Client: The binder covers a sheet of strands, nearby loops and a helical patch on a PqqD family protein from Gemmatimonadota, possibly one domain of it.

The target is: MLPRPSESAIFRALPEGGVLFSTTSEVYFGVNTVGARIWELLPPATRTFDELCAALVADYSDVSAEVVRGDARRFLEQLAANGLVTPPRPEDDASDATRP

The starting minibinder is: SSEEKLRKFRELFREALDELFRGDIESAAEKLAEMLEILEELEEEEGEESEVVEEAYERLGEVLRELMREYEERYGEDGLFSIFRFKIPRRRR

The predicted pose of the binder on its target:
Amino acid sequence: MLPRPSESAIFRALPEGGVLFSTTSEVYFGVNTVGARIWELLPPATRTFDELCAALVADYSDVSAEVVRGDARRFLEQLAANGLVTPPRPEDDASDATRP
Amino acid sequence: SSEEKLRKFRELFREALDELFRGDIESAAEKLAEMLEILEELEEEEGEESEVVEEAYERLGEVLRELMREYEERYGEDGLFSIFRFKIPRRRR
Repeated sequence: MLPRPSESAIFRALPEGGVLFSTTSEVYFGVNTVGARIWELLPPATRTFDELCAALVADYSDVSAEVVRGDARRFLEQLAANGLVTPPRPEDDASDATRP
Repeated sequence: SSEEKLRKFRELFREALDELFRGDIESAAEKLAEMLEILEELEEEEGEESEVVEEAYERLGEVLRELMREYEERYGEDGLFSIFRFKIPRRRR
């Protein structure tokens, strides 16, 4: 259940994180290094929330998967609230629906 | 000129760090946005691999890091991932 980067969002990576700019609201958003990583992992880099969290756990092996999952979900909600991502489509959810 | 832009960029850098030391996140964020605009101009004039652009890139990273730290302290975020919103006067239209 991953949202996609909005066409109106522009991301700029920086050494210690990144900056997002919303062309519709004309507001800048700063993200830390881990937040920038989440942005880079959004579709099409990963397709599901579980895939995104697995990548983050691999990157940050000293943090529990439960913390990663909770924080990632919270961060994605903040991106959506600020118009930086679009809602997931049913097709994205369908990939999860094919699990045995 | 690129030299004048870099001089302004360095001035903004100093001001942003001073504002962050005082806890003025909003003013520092405005400086970060101005620095980003100058970085884009420097990239067009000097090329992304120039020493001028590399300096600008690193200084922006430092300001962003300090902004994130102050934001997390003020708003009590306790997660691995942080985002903050900063309002910027729109000079590009």

How do they fit together?

Consultant: Binder helices lie across the target's sheet, a loop reaches its helices, and a short strand pairs with its Tyr28 and Gly30. All structures and outcomes here are computed, not measured. Each trial makes an edit to the template, the best binder so far.

Client: What does Phe86→Asn do, in the binder's strand?

Consultant: It is expected to make little difference, so the template stays. Phe86 pairs backbones with target Tyr28 and rests against Tyr28 and Phe29, whereas Asn only grazes Ser25, Glu26 and Val27. Binder Leu80 also loses contacts. New ones, from binder Phe81 to target Gln78 and binder Phe84 to target Tyr28, may compensate.

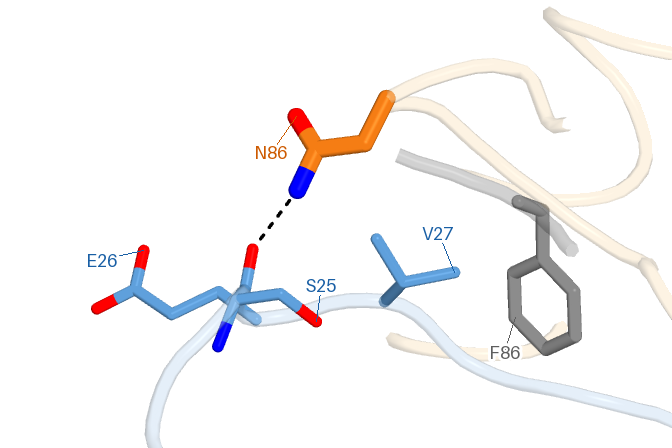
Phe86→Asn near target Ser25, Glu26 and Val27, with the old binder laid onto the new pose, the old side chain gray, the new orange and target residues blue. Here and below, any dashes link polar atoms that lie close in one sampled model; the description keeps to bonds found in a majority of the models.

Client: And Tyr57→Leu, in the third helix?

Consultant: No real change is expected. Tyr hydrogen-bonds to the backbone of target Ala13 and lies against Ala13, Leu14 and Pro15. The shorter Leu just brushes Arg12, Leu14 and Pro15, suggesting that the ring's contacts are dispensable.

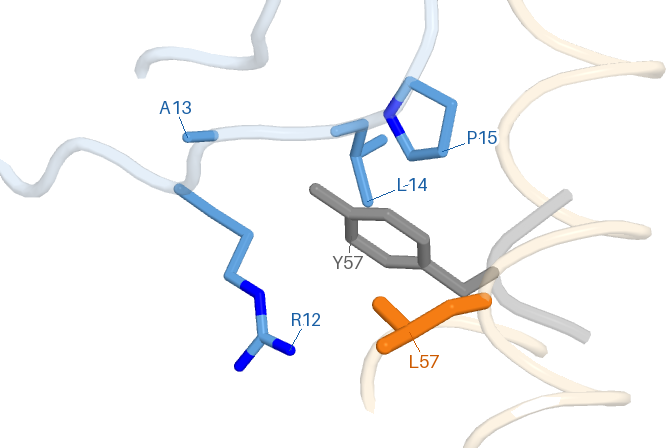
Tyr57→Leu beside target Arg12, Ala13, Leu14 and Pro15.

Client: What about Leu39→Met, in the second helix?

Consultant: Predicted binding stays about level. Leu sits against target Arg12, while Met hardly reaches it. Another flexible, greasy side chain seems acceptable even with a looser fit.

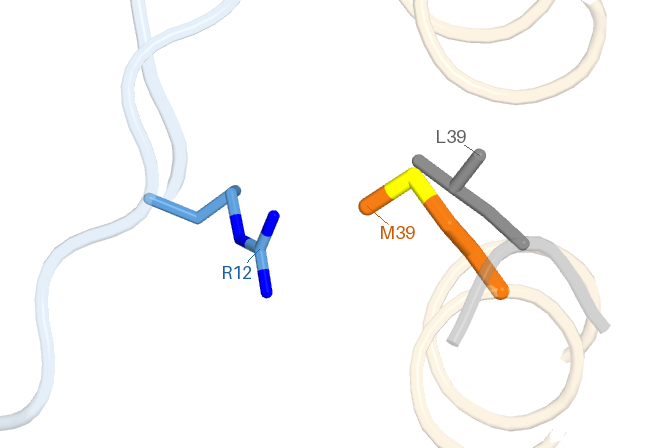
Leu39→Met beside target Arg12.

Client: How does Tyr57→Phe fare?

Consultant: It is expected neither to help nor to hurt. The ring still covers target Ala13, Leu14 and Pro15, but without a hydroxyl it cannot hydrogen-bond to Ala13. That bond apparently adds little.

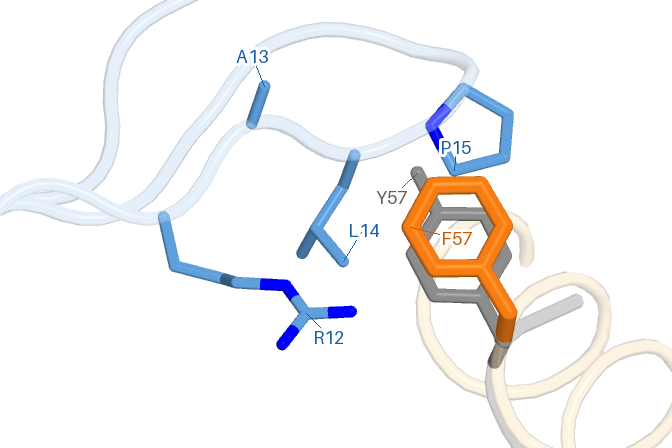
Tyr57→Phe with target Arg12, Ala13, Leu14 and Pro15.

Client: And Leu39→Glu?

Consultant: This is expected to hurt badly, and it is dropped. Leu leans on target Arg12, and one might imagine Glu forming a salt bridge there, but no reliable binding arrangement emerges. Since Met is tolerated, the site may need a nonpolar side chain, though there are no trustworthy new contacts to confirm that.

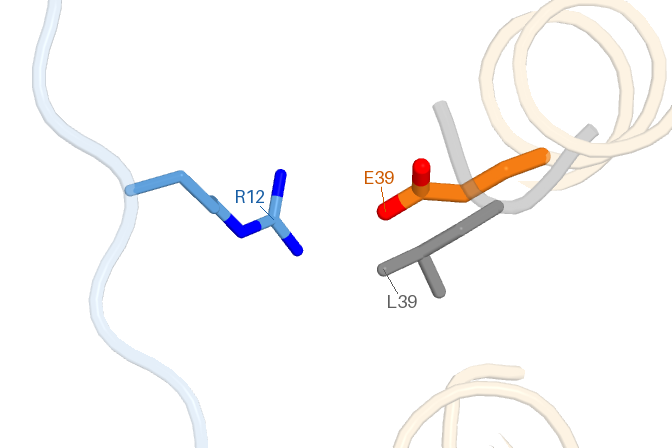
Leu39→Glu near target Arg12, with the variant laid onto the earlier design's pose.

Client: What happens with Leu60→Phe, in the third helix?

Consultant: It is expected to hurt, so Leu stays. Leu fits against target Leu14, whereas with Phe the binder's placement becomes uncertain. Perhaps the larger, rigid ring crowds this spot.

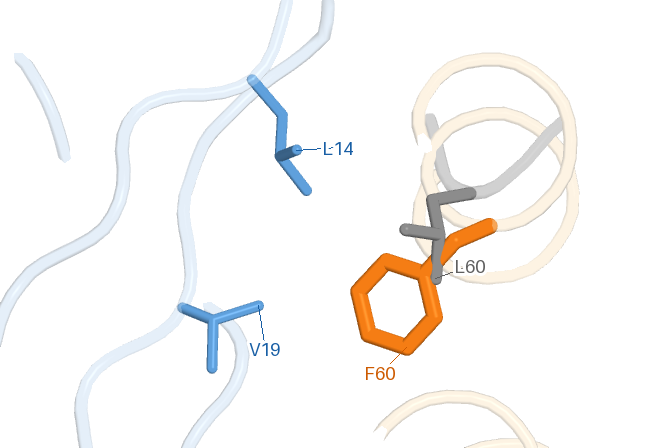
Leu60→Phe near target Leu14 and Val19.

Client: How about Ile88→Arg, in the loop after the strand?

Consultant: That edit is expected to help, and it becomes the template. Ile touches only target Tyr28, while Arg reaches Phe21 too. Its long chain and flat, charged tip plausibly suit these aromatic rings. Elsewhere, binder Glu37 gains a hydrogen bond to target Tyr28, and binder Leu80 trades target Val67 for Val34, so the benefit may not be wholly local.

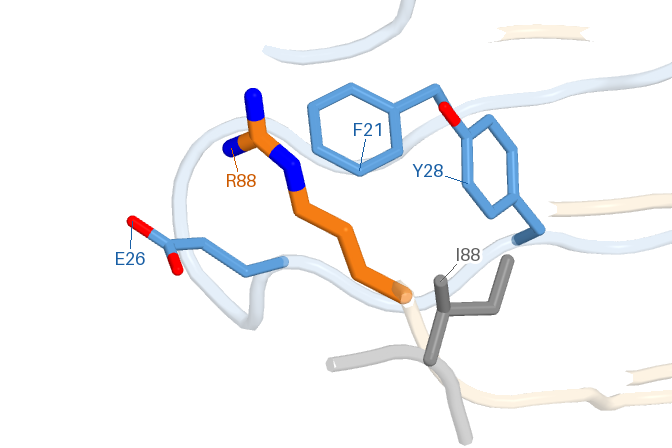
Ile88→Arg with target Phe21, Glu26 and Tyr28.

Client: What does Leu32→Phe do, in the second helix?

Consultant: Little is expected to change, and Leu stays. It has no consistent contact with the target, whereas Phe reaches Leu14 and Val19, and binder Leu80 now leans on target Asp71. Extra hydrophobic contact need not mean better predicted binding.

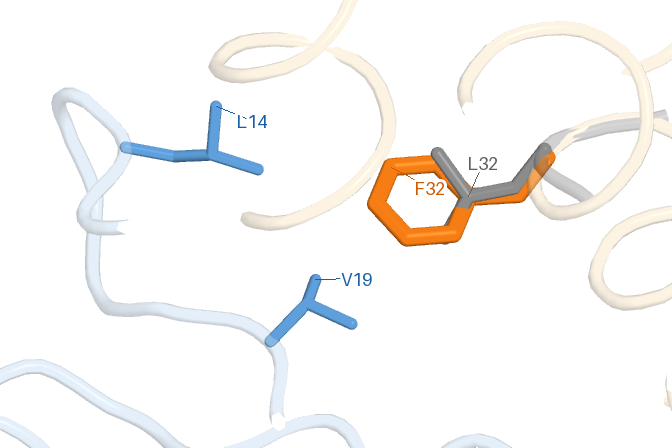
Leu32→Phe beside target Leu14 and Val19.

Client: And Phe86→Asn on the template carrying Arg88?

Consultant: Here it is expected to hurt, and it is left out. Asn still touches target Tyr28 but loses the backbone pairing and the Phe29 contact. Hydrogen bonds from binder Glu37 to target Tyr28 and binder Glu72 to target Asn32 also disappear, while binder Leu80 and Phe84 shift their contacts. The starting design tolerates losing that pairing, so the cost seems to depend on the surroundings.

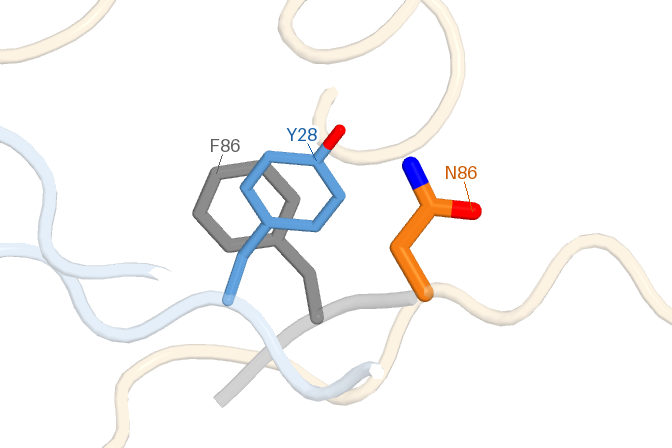
Phe86→Asn at target Tyr28, with the old binder laid onto the new pose.

Client: What about Leu80→Glu, in the loop before the strand?

Consultant: The expected effect is negligible. Glu keeps Leu's backbone hydrogen bonds to target Asn32 and Asp71 and its contacts with Val34 and Val63, losing Val68. The backbone may matter more here than the side chain.

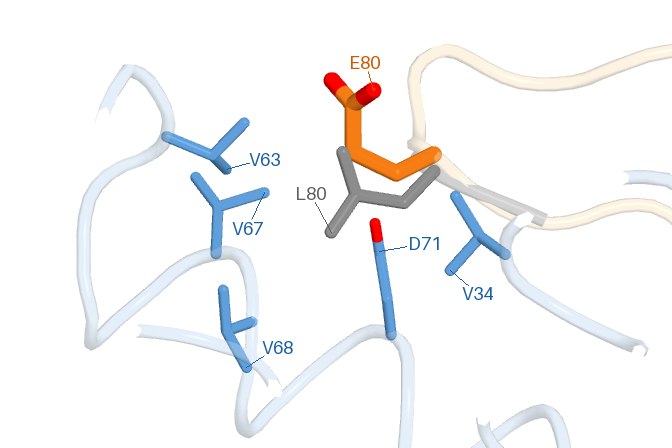
Leu80→Glu among target Val34, Val63, Val67, Val68 and Asp71.

Client: How does Tyr57→Arg compare?

Consultant: It is expected to perform much like the template. Here Tyr hydrogen-bonds to target Arg12 and touches Leu14. Arg keeps the Leu14 contact but replaces the bond with a positive charge close to Arg12. Even that is tolerated, so the position looks permissive.

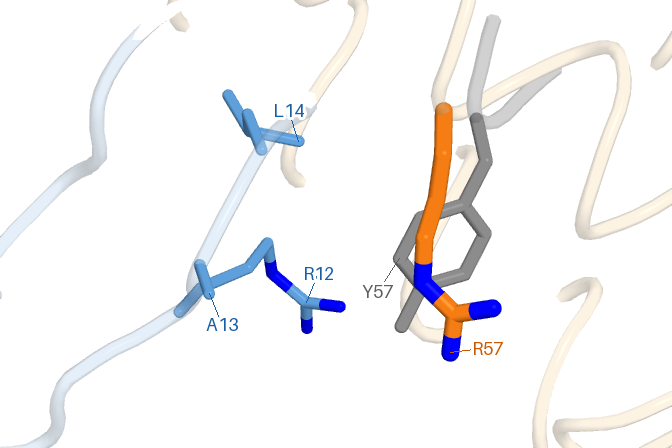
Tyr57→Arg near target Arg12, Ala13 and Leu14.

Client: And Phe86→Val?

Consultant: No meaningful shift is expected. Val retains the backbone pairing and side-chain contact with target Tyr28 but loses Phe29, and binder Leu39 slips off target Arg12. Val generally favors strands more than Asn does, which may explain why this template accepts it.

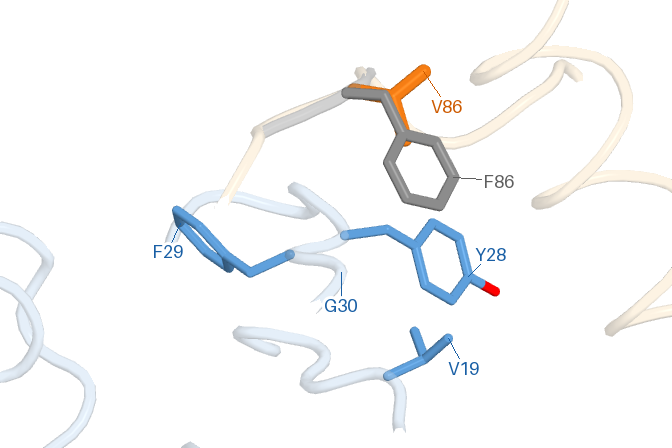
Phe86→Val with target Val19, Tyr28, Phe29 and Gly30.

Client: What of Asp78→Glu, in the loop after the third helix?

Consultant: It is expected to be neutral. Asp only skims target Asp71, and Glu makes no lasting contact. The charge is the same, and there is little interaction to lose.

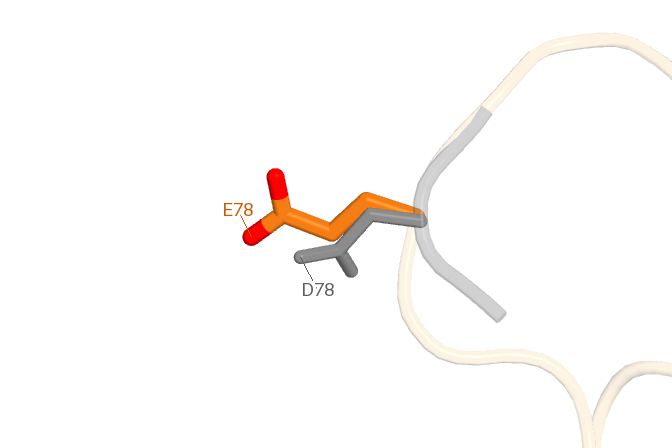
Asp78→Glu, with no target residue close enough to be drawn.

Client: And Arg65→Lys, in the third helix?

Consultant: Predicted binding hardly moves. Arg lies against target Glu16 and forms a salt bridge, while Lys keeps the contact without the bridge. Either the bridge adds little or a nearby positive charge suffices.

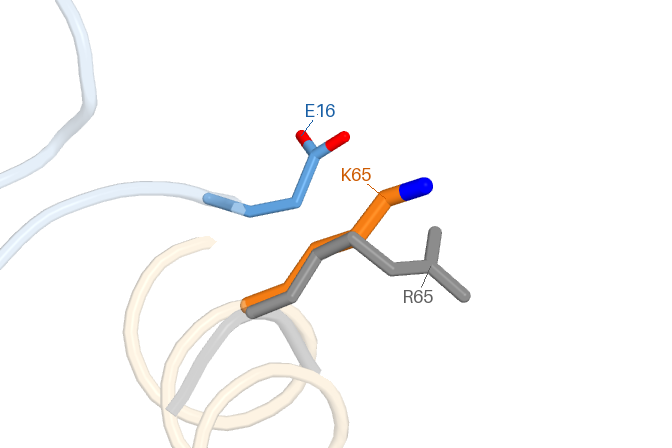
Arg65→Lys beside target Glu16.

Client: What does Leu80→Ile bring?

Consultant: Neither gain nor loss is expected. Ile preserves the backbone bonds to target Asn32 and Asp71, still touches Val34 and Val63, and exchanges Val68 for Asp71. As with Glu, an intact backbone grip seems enough.

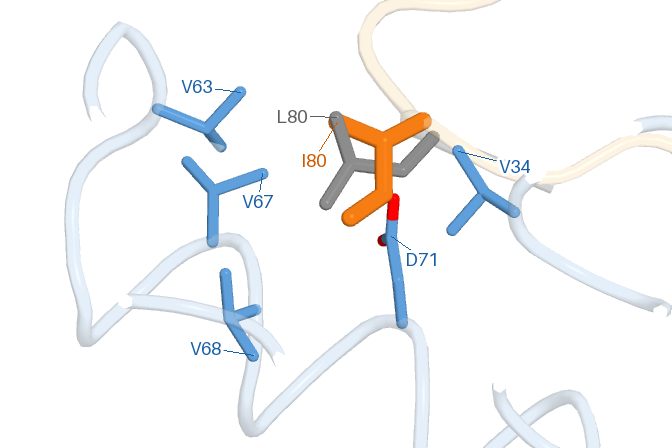
Leu80→Ile among target Val34, Val63, Val67, Val68 and Asp71.

Client: How about Phe81→Ser, in that same loop?

Consultant: It is expected to help greatly, and it is carried forward. Phe presses against target Val34, Asp71, Arg74, Phe75 and Gln78. Ser still touches Val34 and Phe75, but hydrogen-bonds to Asp71 and Arg74 through both backbone and side chain. Binder Leu80 also settles against target Asp71. A small polar residue probably lets the loop nestle closer and satisfy charged groups that the ring merely covers.

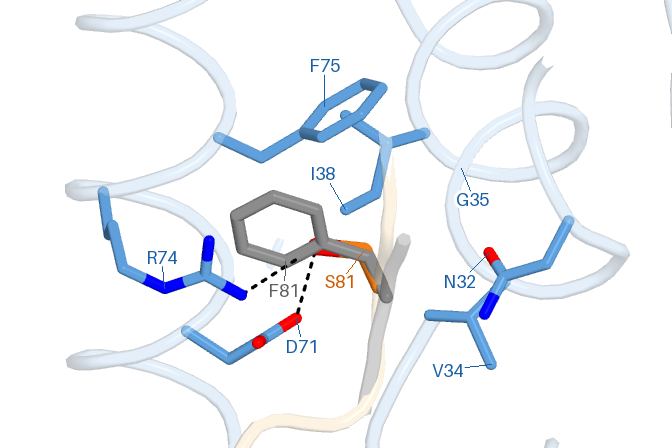
Phe81→Ser among target Asn32, Val34, Gly35, Ile38, Asp71, Arg74 and Phe75.

Client: Which design is best overall?

Consultant: The one combining Ile88→Arg and Phe81→Ser, which is predicted to bind far better than the start. Its interface is modelled with confidence, and binder Arg88 now also forms a salt bridge with target Glu26.

Its sequence is: SSEEKLRKFRELFREALDELFRGDIESAAEKLAEMLEILEELEEEEGEESEVVEEAYERLGEVLRELMREYEERYGEDGLSSIFRFKRPRRRR

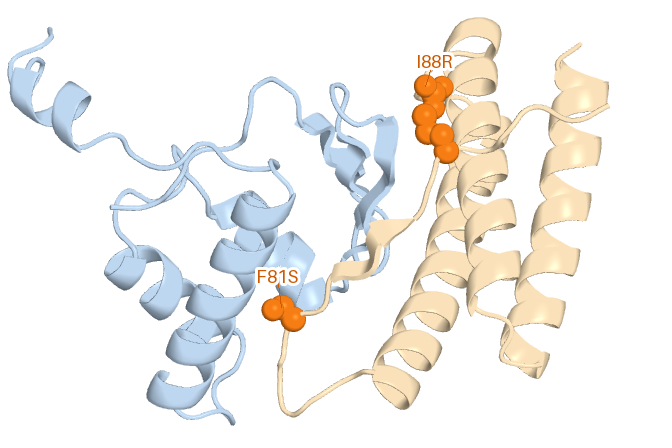
The final complex, with the target pale blue, the binder pale orange and side chains that differ from the start as orange spheres.

Client: So what does this target want from a binder?

Consultant: The predictions favor a small hydrogen-bonding residue at binder position 81, facing target Asp71 and Arg74, and a long, positive side chain at 88, beside target Phe21, Tyr28 and Glu26. Between them, binder Ser82, Phe84 and Phe86 pair backbones with target Asn32, Gly30 and Tyr28, with Phe or Val suiting 86. Binder Ile83, Leu36, Leu64 and Met68 supply nonpolar contact, although no trial tests them.

The predictions also favor Leu or Met at binder position 39, by target Arg12, and Leu at 60, against target Leu14. Binder positions 32, 57, 65, 78 and 80 tolerate the alternatives tried, without gain. They argue against Glu at 39, Phe at 60 or 81, and Asn at 86 once Arg88 is present.